Sequence changes in a nanobody against a Micromonospora barstar domain protein

The target was a barstar (barnase inhibitor) domain-containing protein from Micromonospora.

Target sequence: MIEGYAFGLPSWLSIADACPTDASGERTVLPAARARSRAGLFTALVGALDLPGHVGRNWDALADSLRDRLDAGPLTLVVDEAAQLLADEPVGHLGLLLAVLGGAAGDAPHPLRVVLRDAPERVPDVRRRTARALPRR

Starting nanobody, numbered sequentially rather than by an antibody scheme: EVQLVESGGGLVQPGGSLRLSCAASGFILEYFGTSWVRQAPGKGLEWIGRIGISGNVDYNPSLQSLVTISRDNSKNTLYLQMNSLRAEDTATYYCARGRFRRGEYDYWGQGTTVTVSS

Here is the predicted structure of the unmutated complex.
């Protein structure tokens, strides 16, 4: 974790240079190299979260499916090489993903944890991208 | 506590226009899909439209030319613009938070009443 930055992260989100060893629910890994684009992200998430194959490829459908998945139990999503997450898309797309994850984390009956992981030298970039993508409150 | 509060209703002449507001508190409006729904006196609920997480709007096809739904994220407020109002648009108008799949609303406002009369 990078120290010295003024921004706090929401309780469901962390940024790290190591994979957590203590997951309180099903842990699944999303390789961000396969999720550089929006289309790749949806494909990878459907697979990683074992979502129904008929889930529409839009943010609202993903939000519904994620909430349905969290009805079944807690989930820890580890994003590997997180600097690559949606790196081929306009900057707003990461914000939309974080909105989907944040809405589910705040409203679902079981907890969602999201870990954005990358090598130590890329963690500062992940932190900056994430801070810019989170809503200003 | 999650709250939705509608305002802007009132008496308007046929052919007029009106903008309703729905102020949300206790949650970040842009993280959830939110709908406008209305109920005319003695009638059932009629879905008007829904604004989704990305800001896209789906409308009831029968109303789509008469209404516009928008959201101001900085004010955490949802709007319904209505034009060319007719007597049959007289109703109580509600905003409701729910899933993309319709019919799954978990929070409702108290409503604001619109009366279209000459």

Every structure and binding outcome here came from prediction, not measurement.

Computationally, the binder carrying F32->Y bound far less favorably than the starting design. In CDR1, F32 had rested against the target's R67 and D107, and the variant could not be placed reliably. Tyrosine only adds a hydroxyl, so the site may have lacked room or a hydrogen-bond partner for it.

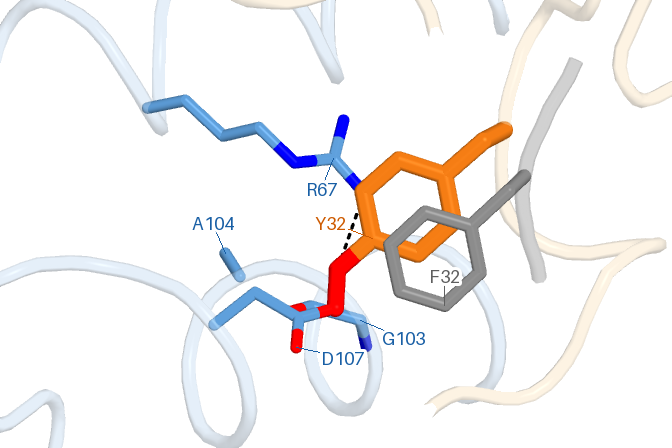
F32->Y, with the old side chain gray, the new one orange, and target residues R67, G103, A104 and D107 blue. The close-ups each come from a single predicted structure, whose polar contacts are dashed; the description keeps to bonds found in a majority of the models.

Introducing I28->D + R99->Y sharply decreased predicted affinity. The binder's I28 had leaned on target R137, while R99 in CDR3 had lain against target D64 and formed salt bridges with D68 and D71. The pair made the binder more negative against an acidic surface, but with no dependable model of the complex, neither change could be singled out.

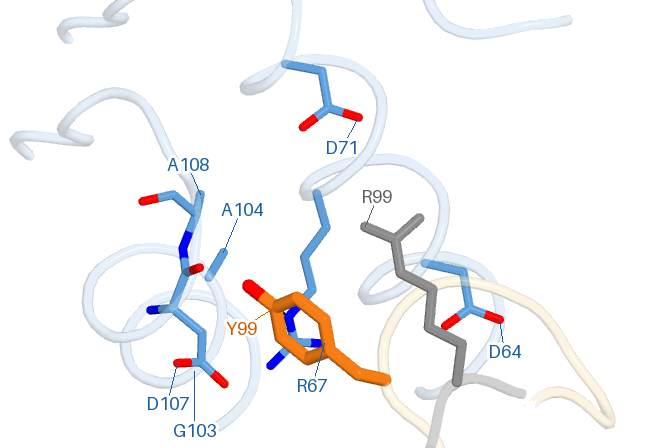
R99->Y beside target D64, R67 and D71.

In terms of modelled binding, Y31->M + R99->D was a large step backward, with no clear binding geometry. The binder's Y31 had covered target A99, G102, G103 and P135, a patch whose small residues let a flat ring lie close. Methionine probably fitted it less well, and aspartate at binder position 99 would have faced the acids that arginine had paired with.

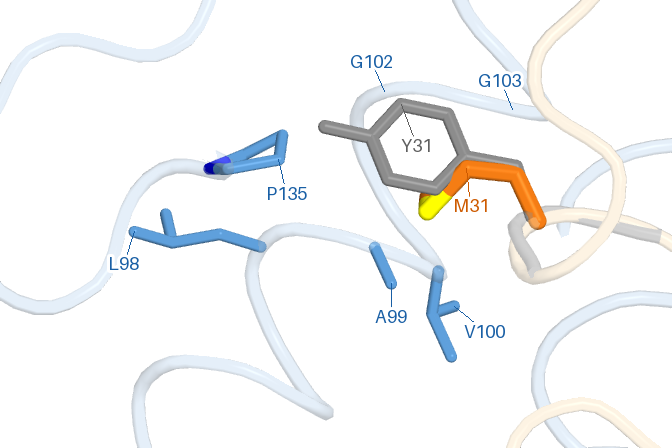
Y31->M, overlaid on the earlier pose, near target A99, G102, G103 and P135.

With Y31->F + R99->S applied, binding was expected to weaken greatly. Phenylalanine kept the binder's ring but dropped its hydroxyl, and serine lacked the reach and charge for the salt bridges to target D68 and D71. The variant's placement was uncertain, and either loss could have mattered.

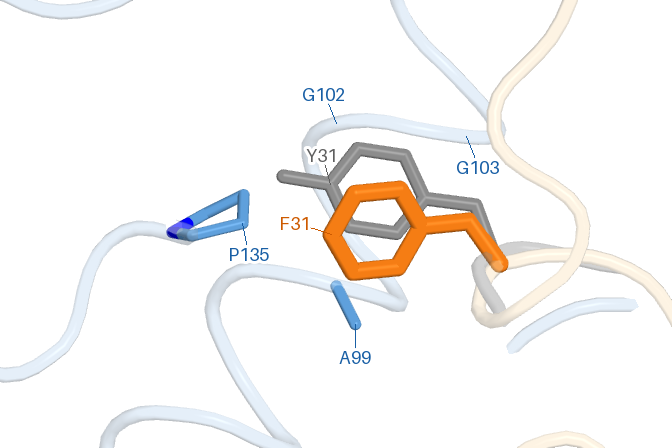
Y31->F, overlaid on the earlier pose, with target A99, G102, G103 and P135.

Putting I28->D + Y105->F into the binder lowered its computed affinity. Aspartate might in principle have paired with target R137, where I28 had sat, but no trustworthy complex emerged to support that. The binder's Y105 had made no consistent target contact, so its part was unexplained.

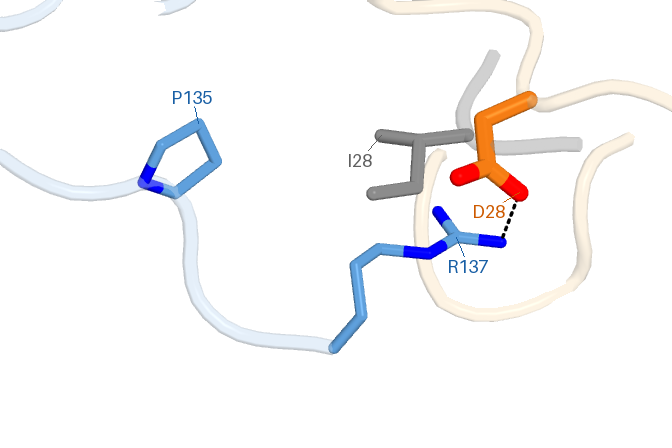
I28->D near target P135 and R137.

What I53->E did, basically, was cut predicted binding severely. In CDR2, I53 had pressed against target D60 and made a backbone hydrogen bond to it. The variant had no convincing placement, though repulsion between glutamate and that aspartate was a plausible cause.

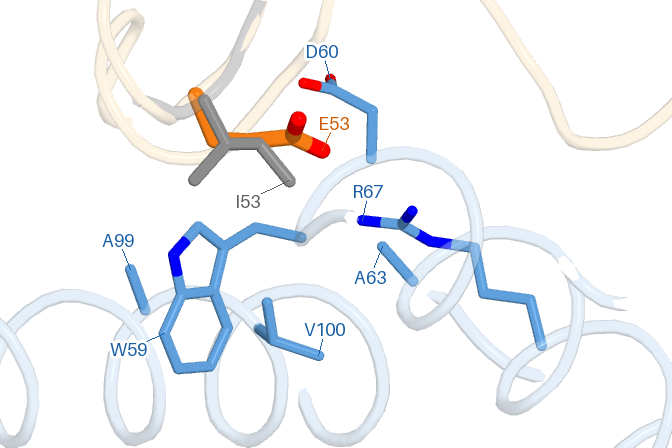
I53->E, superimposed on the earlier pose, among target W59, D60, A63 and V100.

The binder carrying G52->A + S54->R compared very unfavorably with the working design in the calculations. Its G52 had just grazed target D60, and S54 had sat against target L96. Both replacements were larger and may have crowded CDR2, although no reliable structure was available to check.

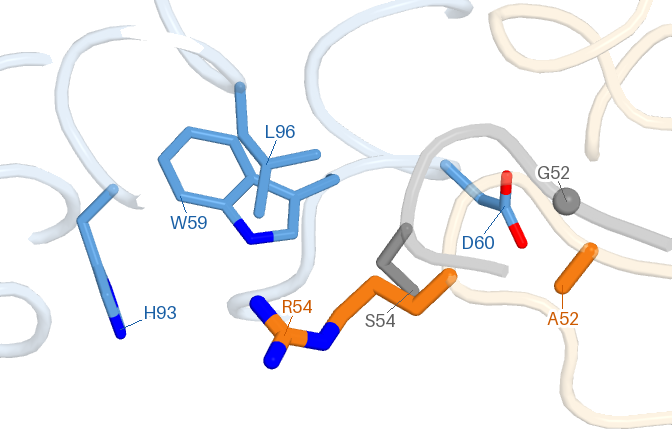
G52->A + S54->R with target W59, D60, H93 and L96.

Introducing Y31->M + R97->Y greatly decreased modelled affinity and left the binding mode unresolved. The binder gave up both the ring over target G102 and G103 and the salt bridge from its R97 to target D107. Their separate costs were unknown, and the starting sequence remained the working design.

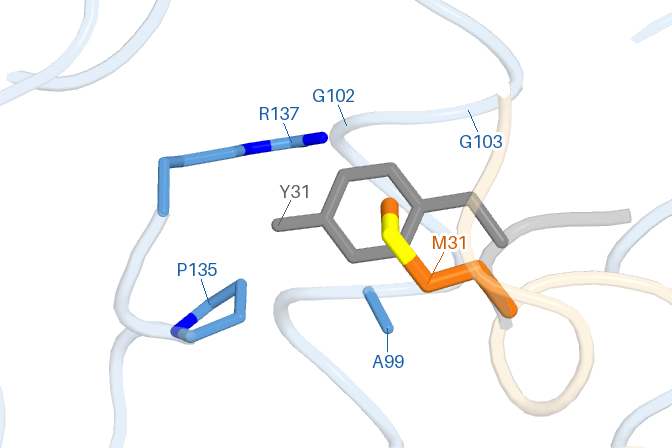
Y31->M beside target A99, G102, G103, P135 and R137.

For predicted binding, F100->Y + R102->K was an improvement. Like the phenylalanine before it, Y100 in CDR3 lay against target D60 and A61 and made a backbone hydrogen bond to D64. Neither arginine nor lysine at binder position 102 held a lasting contact. A hydroxyl may have suited these polar surroundings, but the unchanged contacts did not explain the gain. Both changes entered the working design.

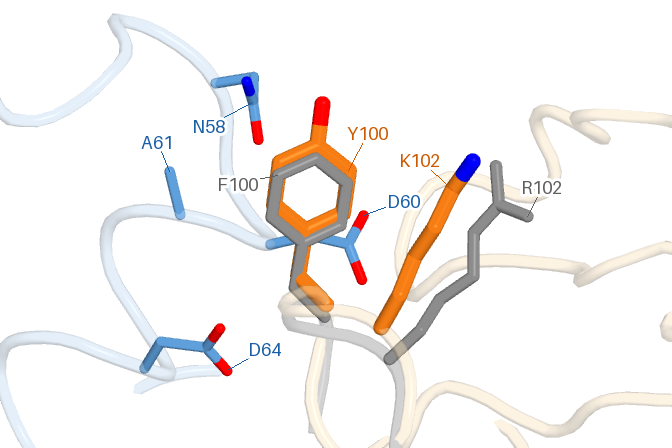
F100->Y + R102->K with target N58, D60, A61 and D64.

When S54->D + N56->S was applied, binding was expected to strengthen. The binder's D54 stayed against target L96 but brought a negative charge near target D60, while S56 gave up the asparagine's faint contact with D60. Like charges normally repel, so the contacts offered no clear reason for the benefit. Both changes were carried forward.

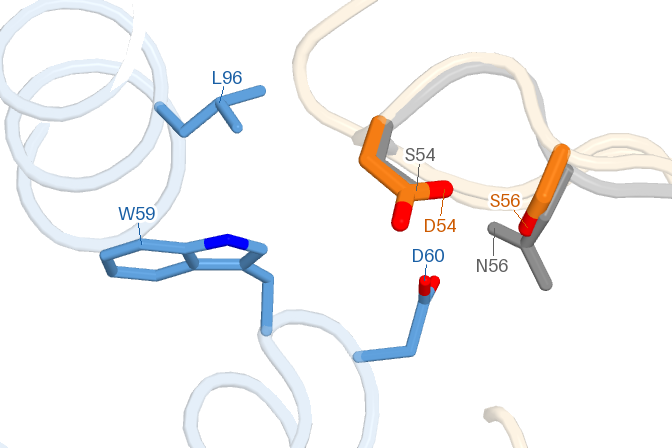
S54->D + N56->S near target W59, D60 and L96.

Adding E30->L + I53->Y lowered predicted affinity. The binder's Y53 kept the backbone hydrogen bond to target D60 and spread onto W59, A63, A99 and V100, while L30 lost the glutamate's light touch on target A99 and P135. Binder D54 also no longer sat close to the charge of D60. These contacts looked mostly helpful and did not account for the result, a reminder that broader packing need not mean a better fit.

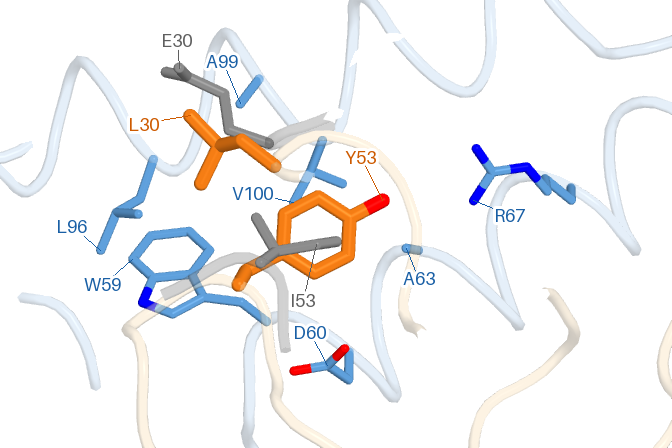
E30->L + I53->Y among target W59, D60, A63, A99 and V100.

What E30->S did was boost computed binding, and it joined the working design. In CDR1, E30 had only brushed target A99 and P135, and serine just brushed A99. With no new contact to credit, the benefit may have come from shedding a negative charge near an acidic target while staying small and polar. Leucine had removed that charge too, but its effect was mixed with that of I53->Y.

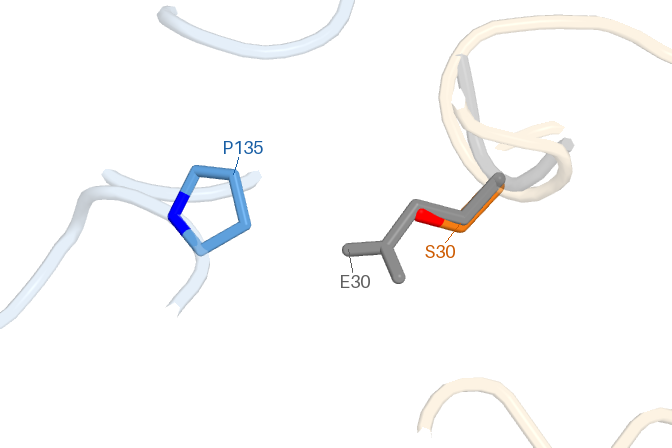
E30->S near target P135.

Computationally, the binder carrying R50->P + R101->F bound much less favorably than the working design. Proline removed the salt bridge to target D60 and may have distorted the binder's strand. F101 kept a backbone hydrogen bond to target D64 and lay against N58, D60 and A61, but lost the arginine's salt bridges to D64 and D68. Next door, binder Y100 lost its contact with target A61 and its hydrogen bond to D64. A new salt bridge from binder K102 to target D68 apparently could not compensate.

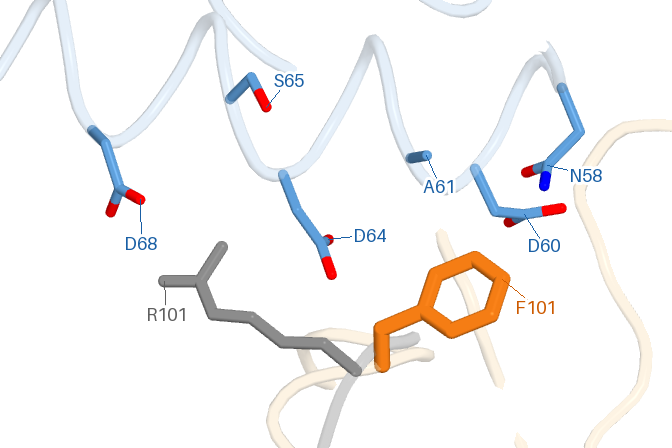
R101->F with target N58, D60, A61, D64 and D68.

Introducing G52->Y + I53->E decreased predicted affinity steeply, and no credible complex formed in the model. Both binder positions had bordered target D60. A ring in place of glycine could have crowded the loop, and the glutamate had already been very costly alone in the starting design.

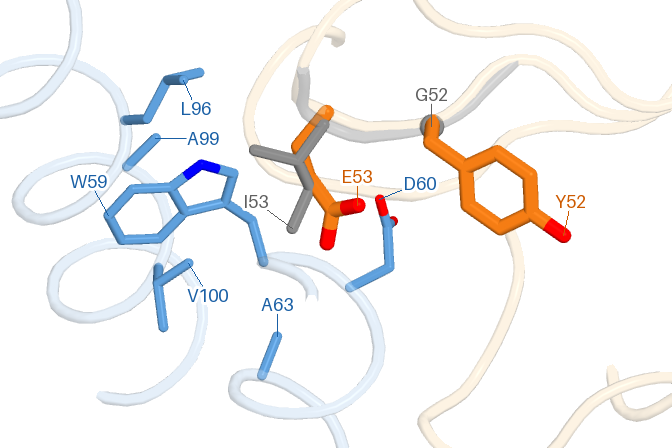
G52->Y + I53->E, overlaid on the earlier pose, near target W59, D60, A63 and L96.

In modelled binding, Y31->N + Y100->N was a major step back. The binder's Y31 had covered the patch around target G102 and G103, and Y100 had lain over target N58, D60 and A61. Small, polar asparagines probably could not replace that aromatic surface, though the variant's position was too uncertain to tell.

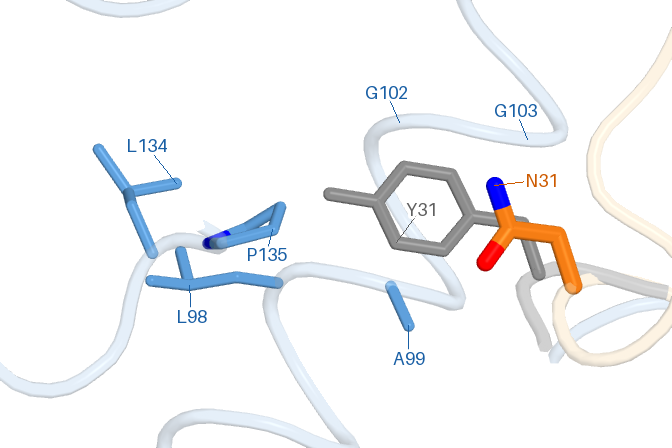
Y31->N beside target A99, G102, G103 and P135.

With F32->S applied, binding was expected to weaken. In the working design F32 had rested on target G103 and D107, whereas serine only skimmed R67 and D107. Together with the tyrosine result, this suggested that the site preferred a nonpolar ring with nothing added at its tip.

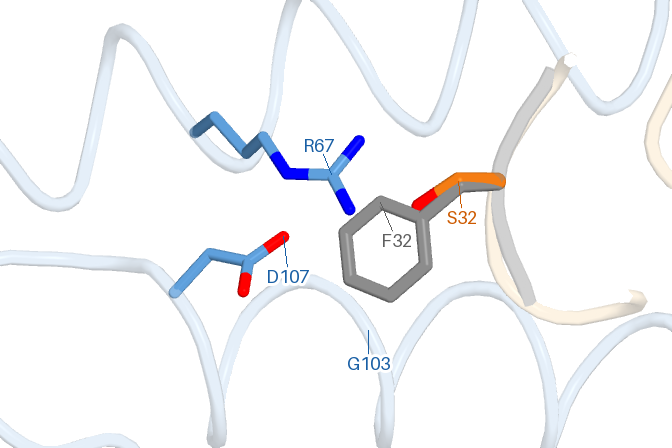
F32->S with target R67, G103 and D107.

Putting I28->K + D54->W into the binder lowered its computed affinity drastically, leaving no dependable geometry. Its I28 had been in marginal contact with target P135, and D54 had sat against target W59 and L96. Tryptophan may have been too bulky there, like arginine earlier, but neither was tested alone.

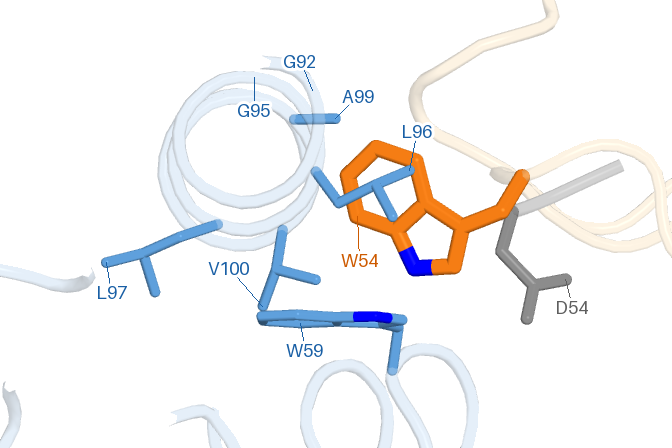
D54->W, superimposed on the earlier pose, near target W59, G95, L96 and A99.

What D54->S + R99->Y did, basically, was leave predicted binding about where it was, so the working design stayed unchanged. The binder's S54 still met target L96, though it lost W59 and the like-charge approach to D60. Y99 lay against target D64 and R67 as arginine had, giving up both the salt bridge to D68 and the positive charge beside R67. Gains and losses may have cancelled. Tyrosine was thus tolerated in this setting, unlike in the earlier variant that paired it with I28->D.

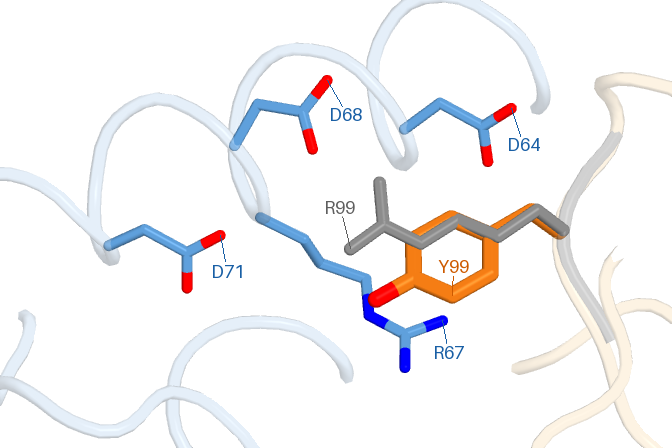
R99->Y beside target D64, R67, D68 and D71.

The best design overall carried E30->S + S54->D + N56->S + F100->Y + R102->K. It was predicted to bind far better than the start, and its interface was modelled with confidence.

Final sequence: EVQLVESGGGLVQPGGSLRLSCAASGFILSYFGTSWVRQAPGKGLEWIGRIGIDGSVDYNPSLQSLVTISRDNSKNTLYLQMNSLRAEDTATYYCARGRYRKGEYDYWGQGTTVTVSS

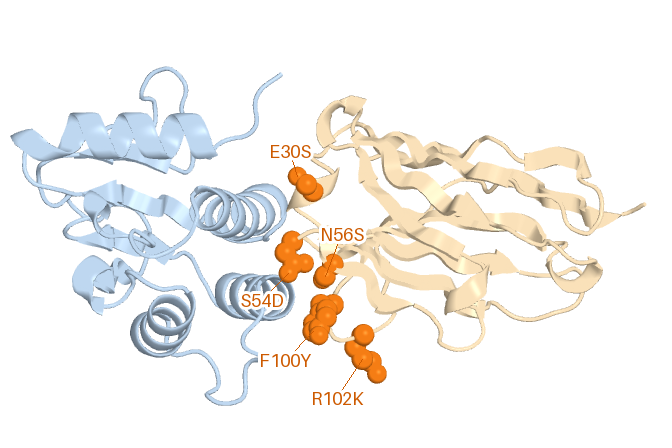
The whole final complex, with the target pale blue, the binder pale orange, and side chains that differ from the start as orange spheres.

The predictions favored a binder that met the target's acidic helical surface with arginines: R50 for target D60, R97 for D107, and R101 for D64 and D68. Binder R99 also paired with D68, although tyrosine served about as well when accompanied by S54. They favored aromatic rings as well, with binder Y31 over target A99, G102, G103 and P135, F32 against G103 and D107, and Y100 over N58, D60 and A61. Backbone hydrogen bonds tied binder I53 to target D60, and binder Y100 and R101 to target D64.

Elsewhere on the binder, the predictions favored serine at 30, glycine at 52, isoleucine at 28 and 53, and a small residue at 54. The clearest things to avoid, each tested alone, were glutamate at 53 and tyrosine or serine at 32. Charge at 28, bulk at 52 or 54, and replacing Y31, R50, R97 or R101 also looked unfavorable, though that evidence came only from paired changes.